# Mutations in a minibinder against an alphaproteobacterial cytochrome c

The binder covered a surface of helices and loops on a cytochrome c from Alphaproteobacteria, where nonpolar side chains lay among acidic residues and arginines. All structures and binding effects described here were computed, not measured.

Target sequence: MPQGFQEPPPRRRVRQAMPYRRLSALIAATTLAACAPGASDYEDPFIATGEVIALSGGQAGPAAACLTCHGIDGEGDGVETPRLAGLDEGYMLKQLNDYGAGLRPHDQMSPIARRLSDADRARVARYYARMPARAAAPAVPARAALIAEGRPIYHQGLPGQVVATCAACHGADGQGVGSANPQLTGQPPAYLAAQLRLWKNRDRRNDPLDAMGAVARPLSDRQIEAVSAYAASLPHPSPE

Starting 66-residue binder: MSTRERLDRIKQDILMDFIDEAERTGDERMMEAVRRLARRFAHERPEILGSRDDDEMEEVERFINA

Co-folded model of the target and the binder:
């Protein structure tokens, strides 16, 4: 009968795969201002709440948590998922609002944004805006010749172009200008190209005054790839 | 408990639920996200990984070392 006490150690308690709603409810209750009598030790509850939402996915669960797609440091994936770290807070908030309102439709981001309240959209936007602007390396690095082809398009535009150049709005170094003209440096070249194609085809129309649509429509597919490769290759701040 | 300790506890619970969901689904993207999150906690704020039961620590260590 002693052979029974060689039984395997107590099985690890398998926490049933909890539906994210239960985890989100716990997190939401913890982040509500009314529920935290000892919250005086909170260093920045607005940023801390944004971090919790980014890590947990809110009611959407871990599979839809921001870090699952955008990376633990908001660096993006170097392919189709953009860097969020260090982007303009107002730009990111506007995009979340536009996704949620159906003004920028996207199969993954639209339902995620719709499940975020206005306050939670602001919280995650601020959280990512304050992160160091580290970017994932592109999964497929652009060839130097393609980058060189994109340079005159970025700075000078096409021959006879009457709309503003990329540099005129996004900066000569791609650094971005305010909430309307986001930083382009360190974004995946494939992501930038995909956005230009969406504007060219009128599938993305949340740009104020058709500004990006007017820029994108005259570009050929090759010119879209070239200027996206160039903009993505520009130096970006990542002091650390 | 201080606010920082409460936040650490919440993050710890998030990590364990993330691990459970990744193991349940076999989702490779989620497994990589968990691994990176666990390594970050171990390096930058080991207090998040604090004294949990041995099974939870073994689970976290498996993801860190994978």
């Amino acid at each position: 009968m002693p052979q029974g006490f060689q039984e395997p150690p107590p099985r690890r308690r398998v926490r049933q795969a909890m539906p994210y709603r239960r985890l989100s409810a716990l997190i939401a209750a913890t982040t509500l201002a009314a529920c935290a009598p000892g919250a005086s030790d909170y260093e920045d509850p607005f940023i801390a709440t944004g971090e919790v939402i980014a890590l947990s996915g809110g009611q959407a669960g871990p599979a839809a948590a921001c870090l699952t797609c955008h990376g633990i440091d908001g660096e993006g994936d170097g392919v189709e998922t953009p860097r969020l770290a260090g982007l303009d807070e107002g730009y990111m908030l506007k995009q979340l609002n536009d996704y949620g309102a159906g003004l920028r439709p996207h199969d993954q981001m639209s339902p995620i944004a719709r499940r975020l309240s206005d306050a939670d959209r602001a919280r995650v936007a601020r959280y990512y805006a304050r992160m160091p602007a580290r970017a994932a390396a592109p999964a497929v690095p652009a060839r130097a010749a393609l980058i060189a082809e994109g340079r005159p398009i970025y700075h000078q535009g096409l021959p006879g172009q009457v709309v503003a150049t990329c540099a005129a709005c996004h900066g000569a170094d791609g650094q971005g200008v305010g909430s309307a003209n986001p930083q382009l440096t360190g974004q995946p070249p494939a992501y930038l190209a995909a956005q230009l194609r969406l504007w060219k085809n009128r599938d993305r129309r949340n740009d104020p005054l058709d500004a990006m649509g007017a820029v994108a429509r005259p570009l050929s597919d090759r010119q879209i790839e070239a200027v996206s490769a160039y903009a993505a290759s520009l130096p970006h701040p990542s002091p650390e | 408990m201080s606010t920082r300790e409460r936040l650490d506890r919440i993050k710890q619970d998030i990590l364990m639920d993330f691990i459970d969901e990744a193991e349940r689904t076999g989702d490779e993207r989620m497994m990589e996200a968990v691994r990176r999150l666990a390594r970050r906690f171990a390096h930058e704020r080991p207090e998040i990984l604090g004294s949990r039961d041995d099974d939870e620590m073994e689970e976290v260590e498996r993801f860190i070392n994978a």

On the binder's first helix, Ile10, Ile14 and Phe18 together covered target Val52, Leu55, Ser56, Pro62, Ala65 and Leu67. On its second, Arg36 and Arg40 paired with acidic target residues. Each variant carried mutations in the binder and was compared with the baseline, the best design up to that point.

## Phe18Ile/Glu21Tyr

Phe18Ile/Glu21Tyr was predicted to reduce affinity greatly and was discarded. Binder Phe18 had rested on target Pro62, Ala65 and Leu67, while Glu21 had grazed that proline. The variant could not be placed reliably, and neither mutation could be blamed individually.

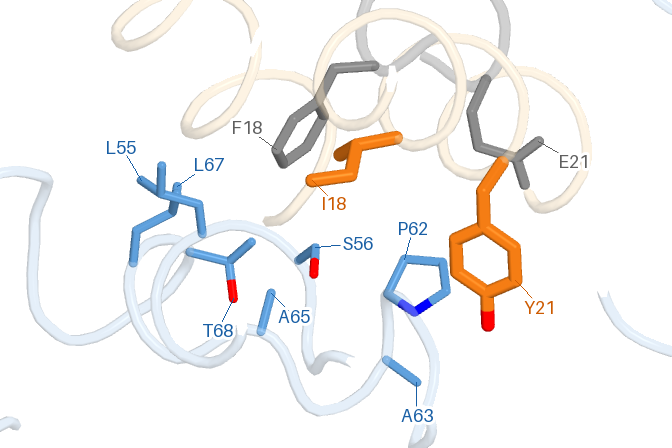
Phe18Ile/Glu21Tyr near target Pro62, Ala65 and Leu67, with old side chains in gray, new ones in orange and target residues in blue. Throughout, dashed lines are the polar contacts of just the one model drawn; some don't hold up in repeat predictions, and the text doesn't count them.

## Asp20Trp

Modelled binding strength for Asp20Trp seemed level with the baseline, which was retained. Neither side chain engaged the target steadily, consistent with a peripheral position, although the binder moved and its Arg40 lost a hydrogen bond to the target's Ile72 backbone.

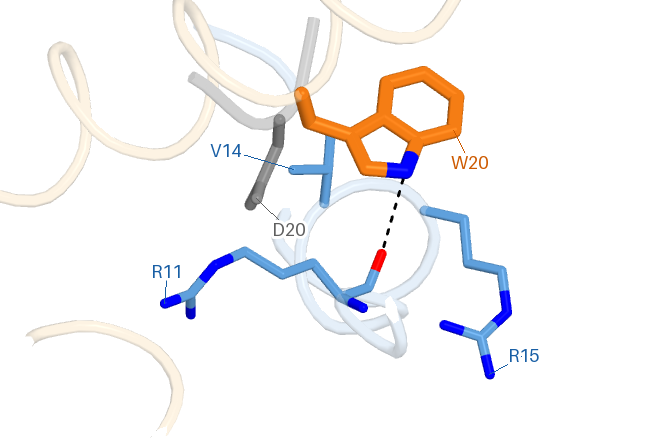
Asp20Trp with target Arg11, Val14 and Arg15.

## Thr3Glu/Arg52Leu

With Thr3Glu/Arg52Leu, predicted recognition of the target improved, and this variant became the baseline. Neither position 3 in the first helix nor loop position 52 made a lasting contact before or after. The binder shifted, bringing its Leu37 onto target Leu67 while losing contacts elsewhere, so the gain had no clear explanation.

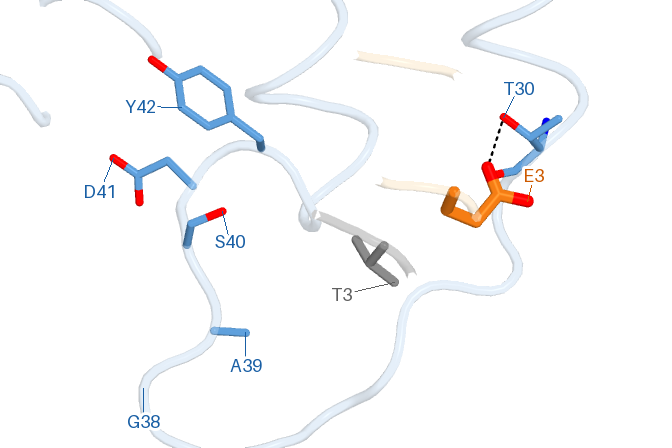
Thr3Glu with target Thr30, Asp41 and Tyr42.

## Leu52Glu/Glu59Trp

Leu52Glu/Glu59Trp brought a loss in predicted binding and was dropped. Binder Glu52 reached target Arg22. In the fourth helix, Trp59 met target Pro9, Val14 and the Glu7 backbone, but gave up a salt bridge to target Arg12, for which the new contacts may not have compensated.

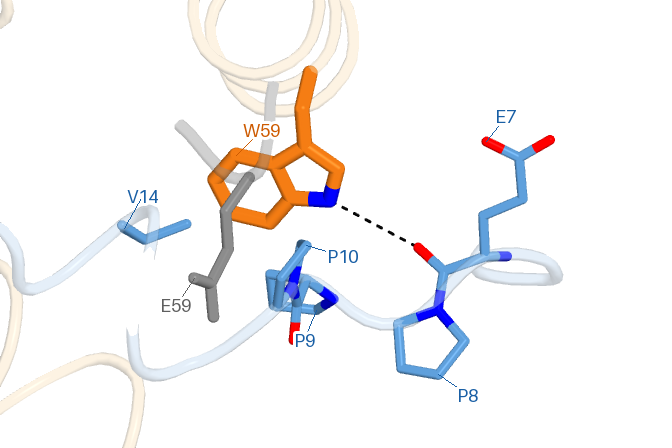
Glu59Trp near target Glu7, Pro9 and Val14, with the old binder superimposed on the new pose.

## Asp20Asn/Arg36Asp

Asp20Asn/Arg36Asp ranked far below the baseline for predicted binding and was rejected, with no dependable bound arrangement. Binder Asp20 had only brushed target Arg12, whereas Arg36 had lain against target Ile72 and paired with Glu75. Repulsion from that glutamate was a plausible cause, although Arg36Asp was not examined alone.

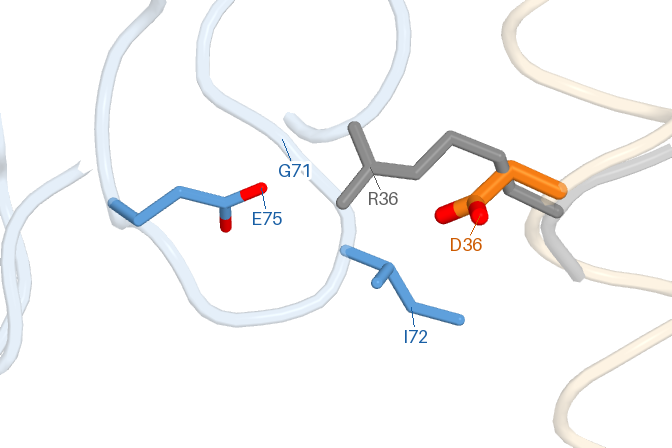
Arg36Asp near target Ile72 and Glu75, with the variant superimposed on the earlier pose.

## Asp17Phe

Asp17Phe was an affinity-reducing mutation in the model and was not kept. Binder Asp17 had lacked a regular partner, and the new ring found target Phe5. However, binder Phe18 left target Leu67, and binder Arg29 left target Thr68 and Cys69, suggesting that the added contact displaced more useful ones.

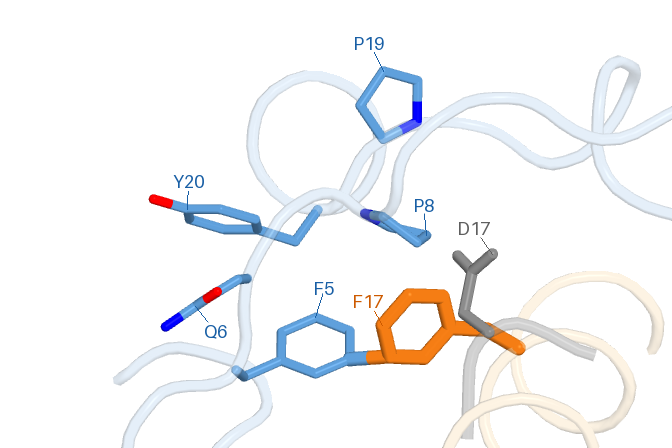
Asp17Phe with target Phe5, Pro8 and Tyr20.

## Glu3Ile/Arg45Lys

Computed binding for Glu3Ile/Arg45Lys appeared weaker, and the baseline stood. Previously unengaged, binder position 3 now touched target Thr30 and Ala33. Loop residue Arg45 had hydrogen-bonded to target Tyr42 and paired with Glu51, and lysine kept neither interaction. Its single amine may have been a poor substitute for the broader guanidinium group.

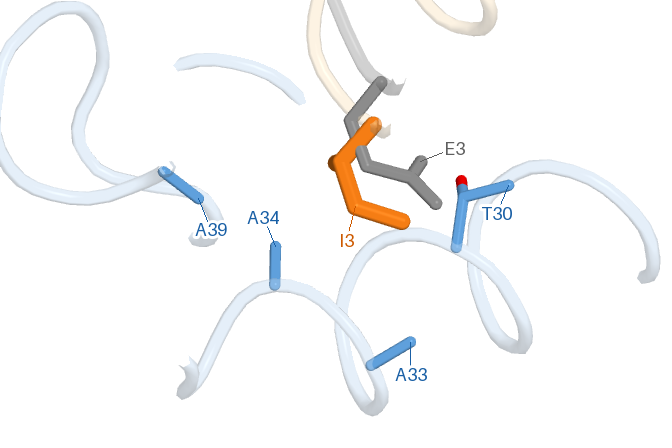
Glu3Ile with target Thr30, Ala33 and Ala34.

## Gln12Leu

When Gln12Leu was introduced, predicted recognition deteriorated sharply, and the variant was set aside. No reliable complex emerged, although binder Gln12, in the first helix, had made no persistent target contact. The contacts did not explain the loss.

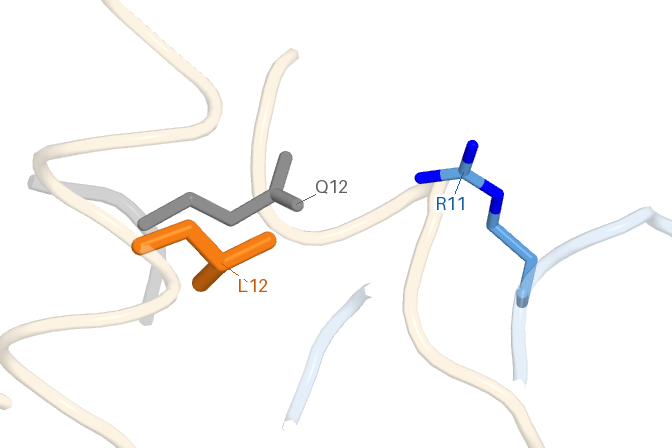
Gln12Leu with target Arg11.

## Ile10His/Gln12Leu

The computed consequence of Ile10His/Gln12Leu was a large loss of binding, leaving the baseline unchanged. A polar ring replaced the binder isoleucine that had met target Val52, and the variant's placement was uncertain. Because Gln12Leu alone had also fared very poorly, the histidine's effect could not be judged.

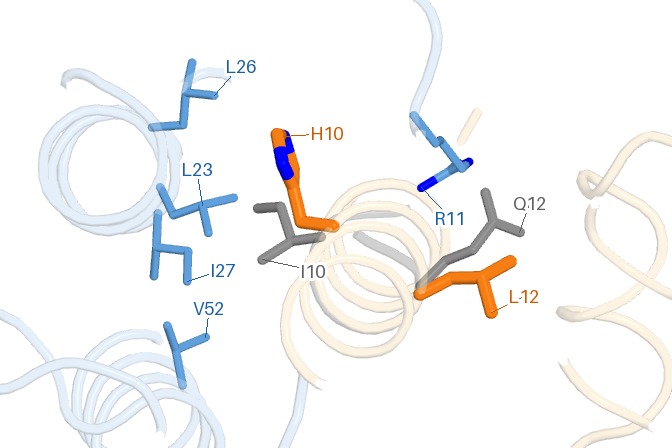
Ile10His/Gln12Leu with target Arg11, Leu26 and Val52, superimposed on the earlier pose.

## Ile10Val/Lys11Leu

Ile10Val/Lys11Leu ranked far above the baseline for predicted binding and replaced it. Binder Val10 kept target Val52 and added Tyr20 and Ile47. Binder Leu11 exchanged a salt bridge with target Glu51 for packing against Glu51 and Val52, and binder Leu7 settled onto target Phe46. A more continuous nonpolar face probably helped, though the two mutations were not separated.

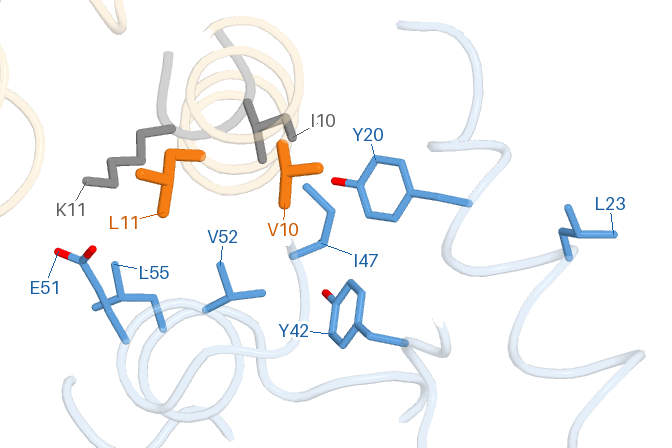
Ile10Val/Lys11Leu with target Tyr20, Ile47, Glu51 and Val52.

## Phe18Leu

Phe18Leu enhanced predicted affinity and was carried forward. Leucine retained target Pro62 and Leu67 but released Ala65. Amid other rearrangements, binder Glu21 reached target Ala63 and binder Arg29 formed a salt bridge with target Asp77. The smaller, still hydrophobic side chain may have let nearby residues seat better.

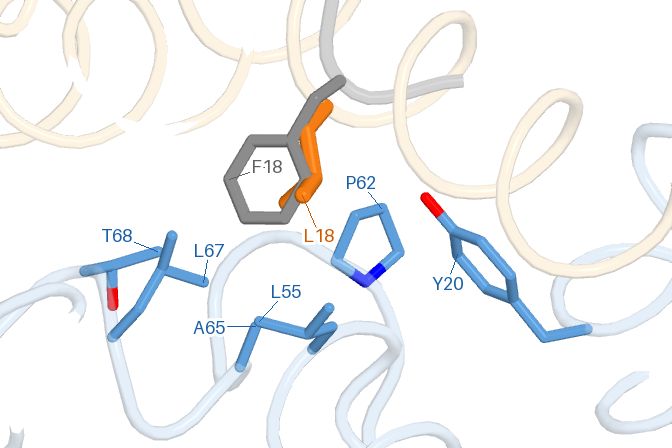
Phe18Leu with target Pro62, Ala65 and Leu67.

## Ile14Ser

Modelled binding for Ile14Ser was far weaker than for the baseline, which was kept. Serine stayed beside target Leu55 and Ser56 but lost Val52, and binder Glu3 and Leu7 came away from target Phe46. A small polar residue probably left this central hydrophobic patch poorly covered.

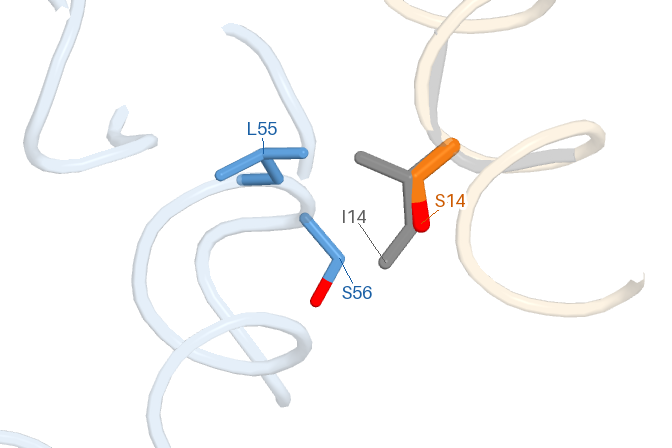
Ile14Ser near target Leu55 and Ser56, with the old binder superimposed on the new pose.

## Leu37Val/Glu56Leu

With Leu37Val/Glu56Leu, expected recognition declined, and the pair was dropped. In the binder's second helix, Val37 preserved contact with target Leu55 and Leu67 and added Ile72. In the fourth, Leu56 forfeited the salt bridge to target Arg15. Either the shorter side chain or the missing charge could have been responsible.

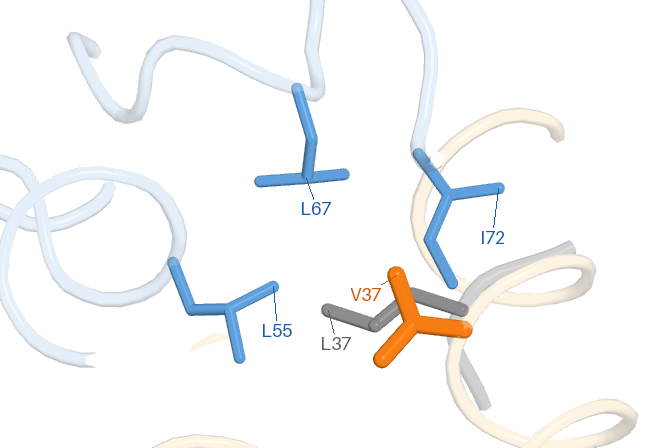
Leu37Val with target Leu55, Leu67 and Ile72.

## Leu37Phe

Leu37Phe produced a large loss in predicted binding and was rejected. The ring likewise kept target Leu55 and Leu67 and gained Ile72, but the binder moved and its Arg45 separated from target Glu51. The site perhaps could not take the extra bulk without disturbing the wider interface.

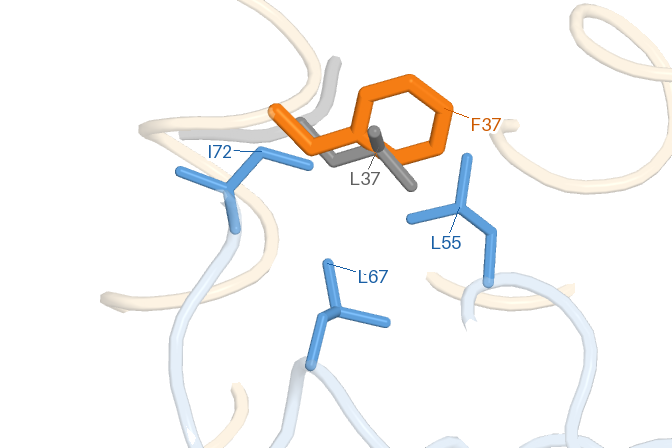
Leu37Phe with target Leu55, Leu67 and Ile72.

## Asp20Glu

Asp20Glu ranked about equally with the baseline for computed binding and was not adopted. Binder Asp20 had by now formed a salt bridge with target Arg12, which the longer glutamate did not maintain. That pairing therefore seemed to contribute little.

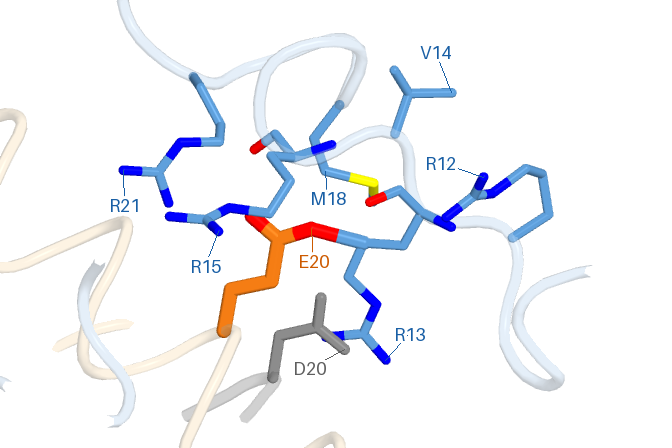
Asp20Glu with target Arg12, Arg13 and Arg15.

## Leu18Gln/Glu21Trp

Leu18Gln/Glu21Trp lowered predicted affinity and was discarded. Binder Gln18 kept target Pro62 and hydrogen-bonded to the Leu55 backbone, but lost Leu67. Binder Trp21 added target Pro8 to the existing Pro62 and Ala63 contacts. These additions may not have offset the loss of leucine's nonpolar packing.

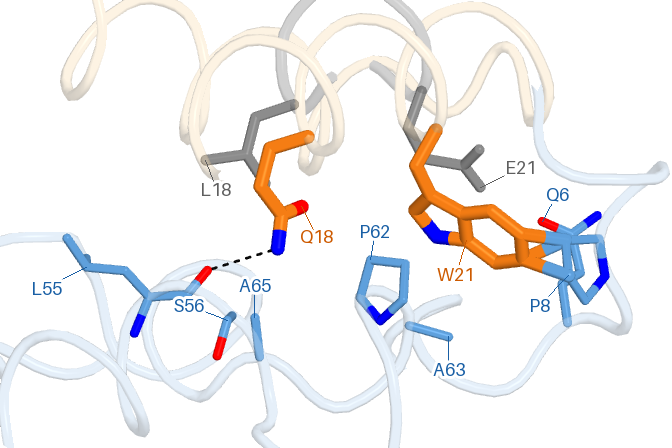
Leu18Gln/Glu21Trp with target Pro8, Leu55, Pro62 and Ala63.

## Asp17Trp/Leu18Val

Predicted binding for Asp17Trp/Leu18Val seemed much weaker, so the baseline remained. Binder Trp17 leaned on target Pro62, which aspartate had only skimmed, while Val18 kept that proline but no longer reached target Leu67. Added bulk at position 17 and reduced reach at 18 could both have contributed.

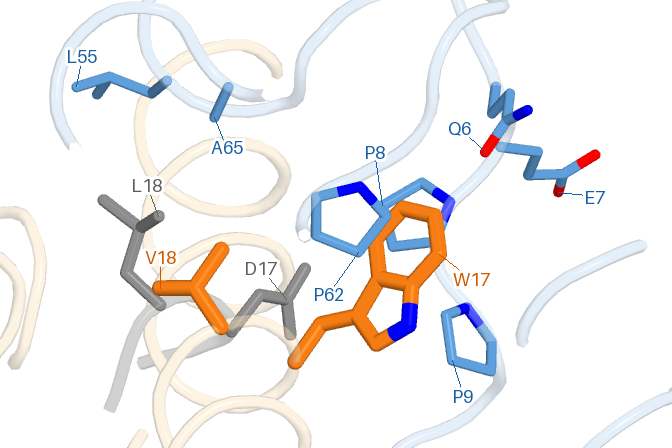
Asp17Trp/Leu18Val with target Pro8, Leu55 and Pro62.

## The final design and the target's preferences

The best design overall carried Thr3Glu/Ile10Val/Lys11Leu/Phe18Leu/Arg52Leu and ranked far above the start for predicted binding, with a confidently modelled interface.

Final sequence: MSERERLDRVLQDILMDLIDEAERTGDERMMEAVRRLARRFAHERPEILGSLDDDEMEEVERFINA

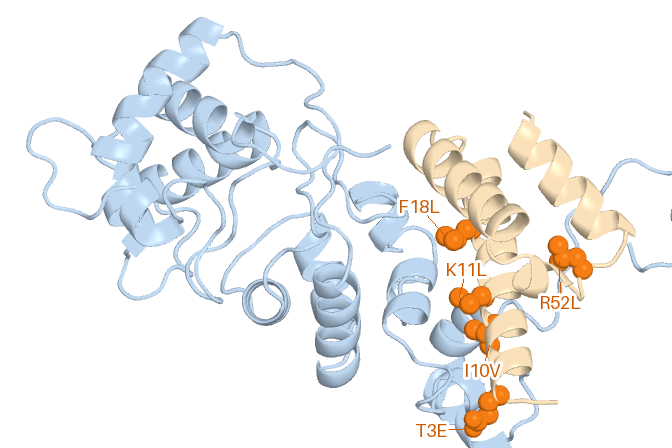
The final complex, with the target in pale blue, the binder in pale orange and side chains that differ from the start as orange spheres.

The predictions favored an aliphatic face on the binder's first helix. Leu7, Val10, Leu11 and Ile14 covered target Phe46, Ile47, Val52 and Leu55, and Leu18 spanned target Pro62 and Leu67. On the second helix, leucine suited position 37, against target Leu55 and Leu67.

Complementary charges surrounded this core. Binder Arg6, Arg29, Arg36, Arg40 and Arg45 faced acidic target residues, while binder Asp13, Glu56 and Glu59 faced target Arg12 or Arg15, although none of these pairs was tested in isolation. Binder position 20 tolerated both tryptophan and glutamate.

The predictions disfavored serine at binder position 14, phenylalanine at 17 or 37, and leucine at 12. Paired mutations argued more tentatively against β-branched or polar residues at 18, and against disrupting the salt bridges at 36, 45, 56 and 59. Overall, they favored medium-sized nonpolar side chains within a charge-matched rim over large aromatics that added contacts.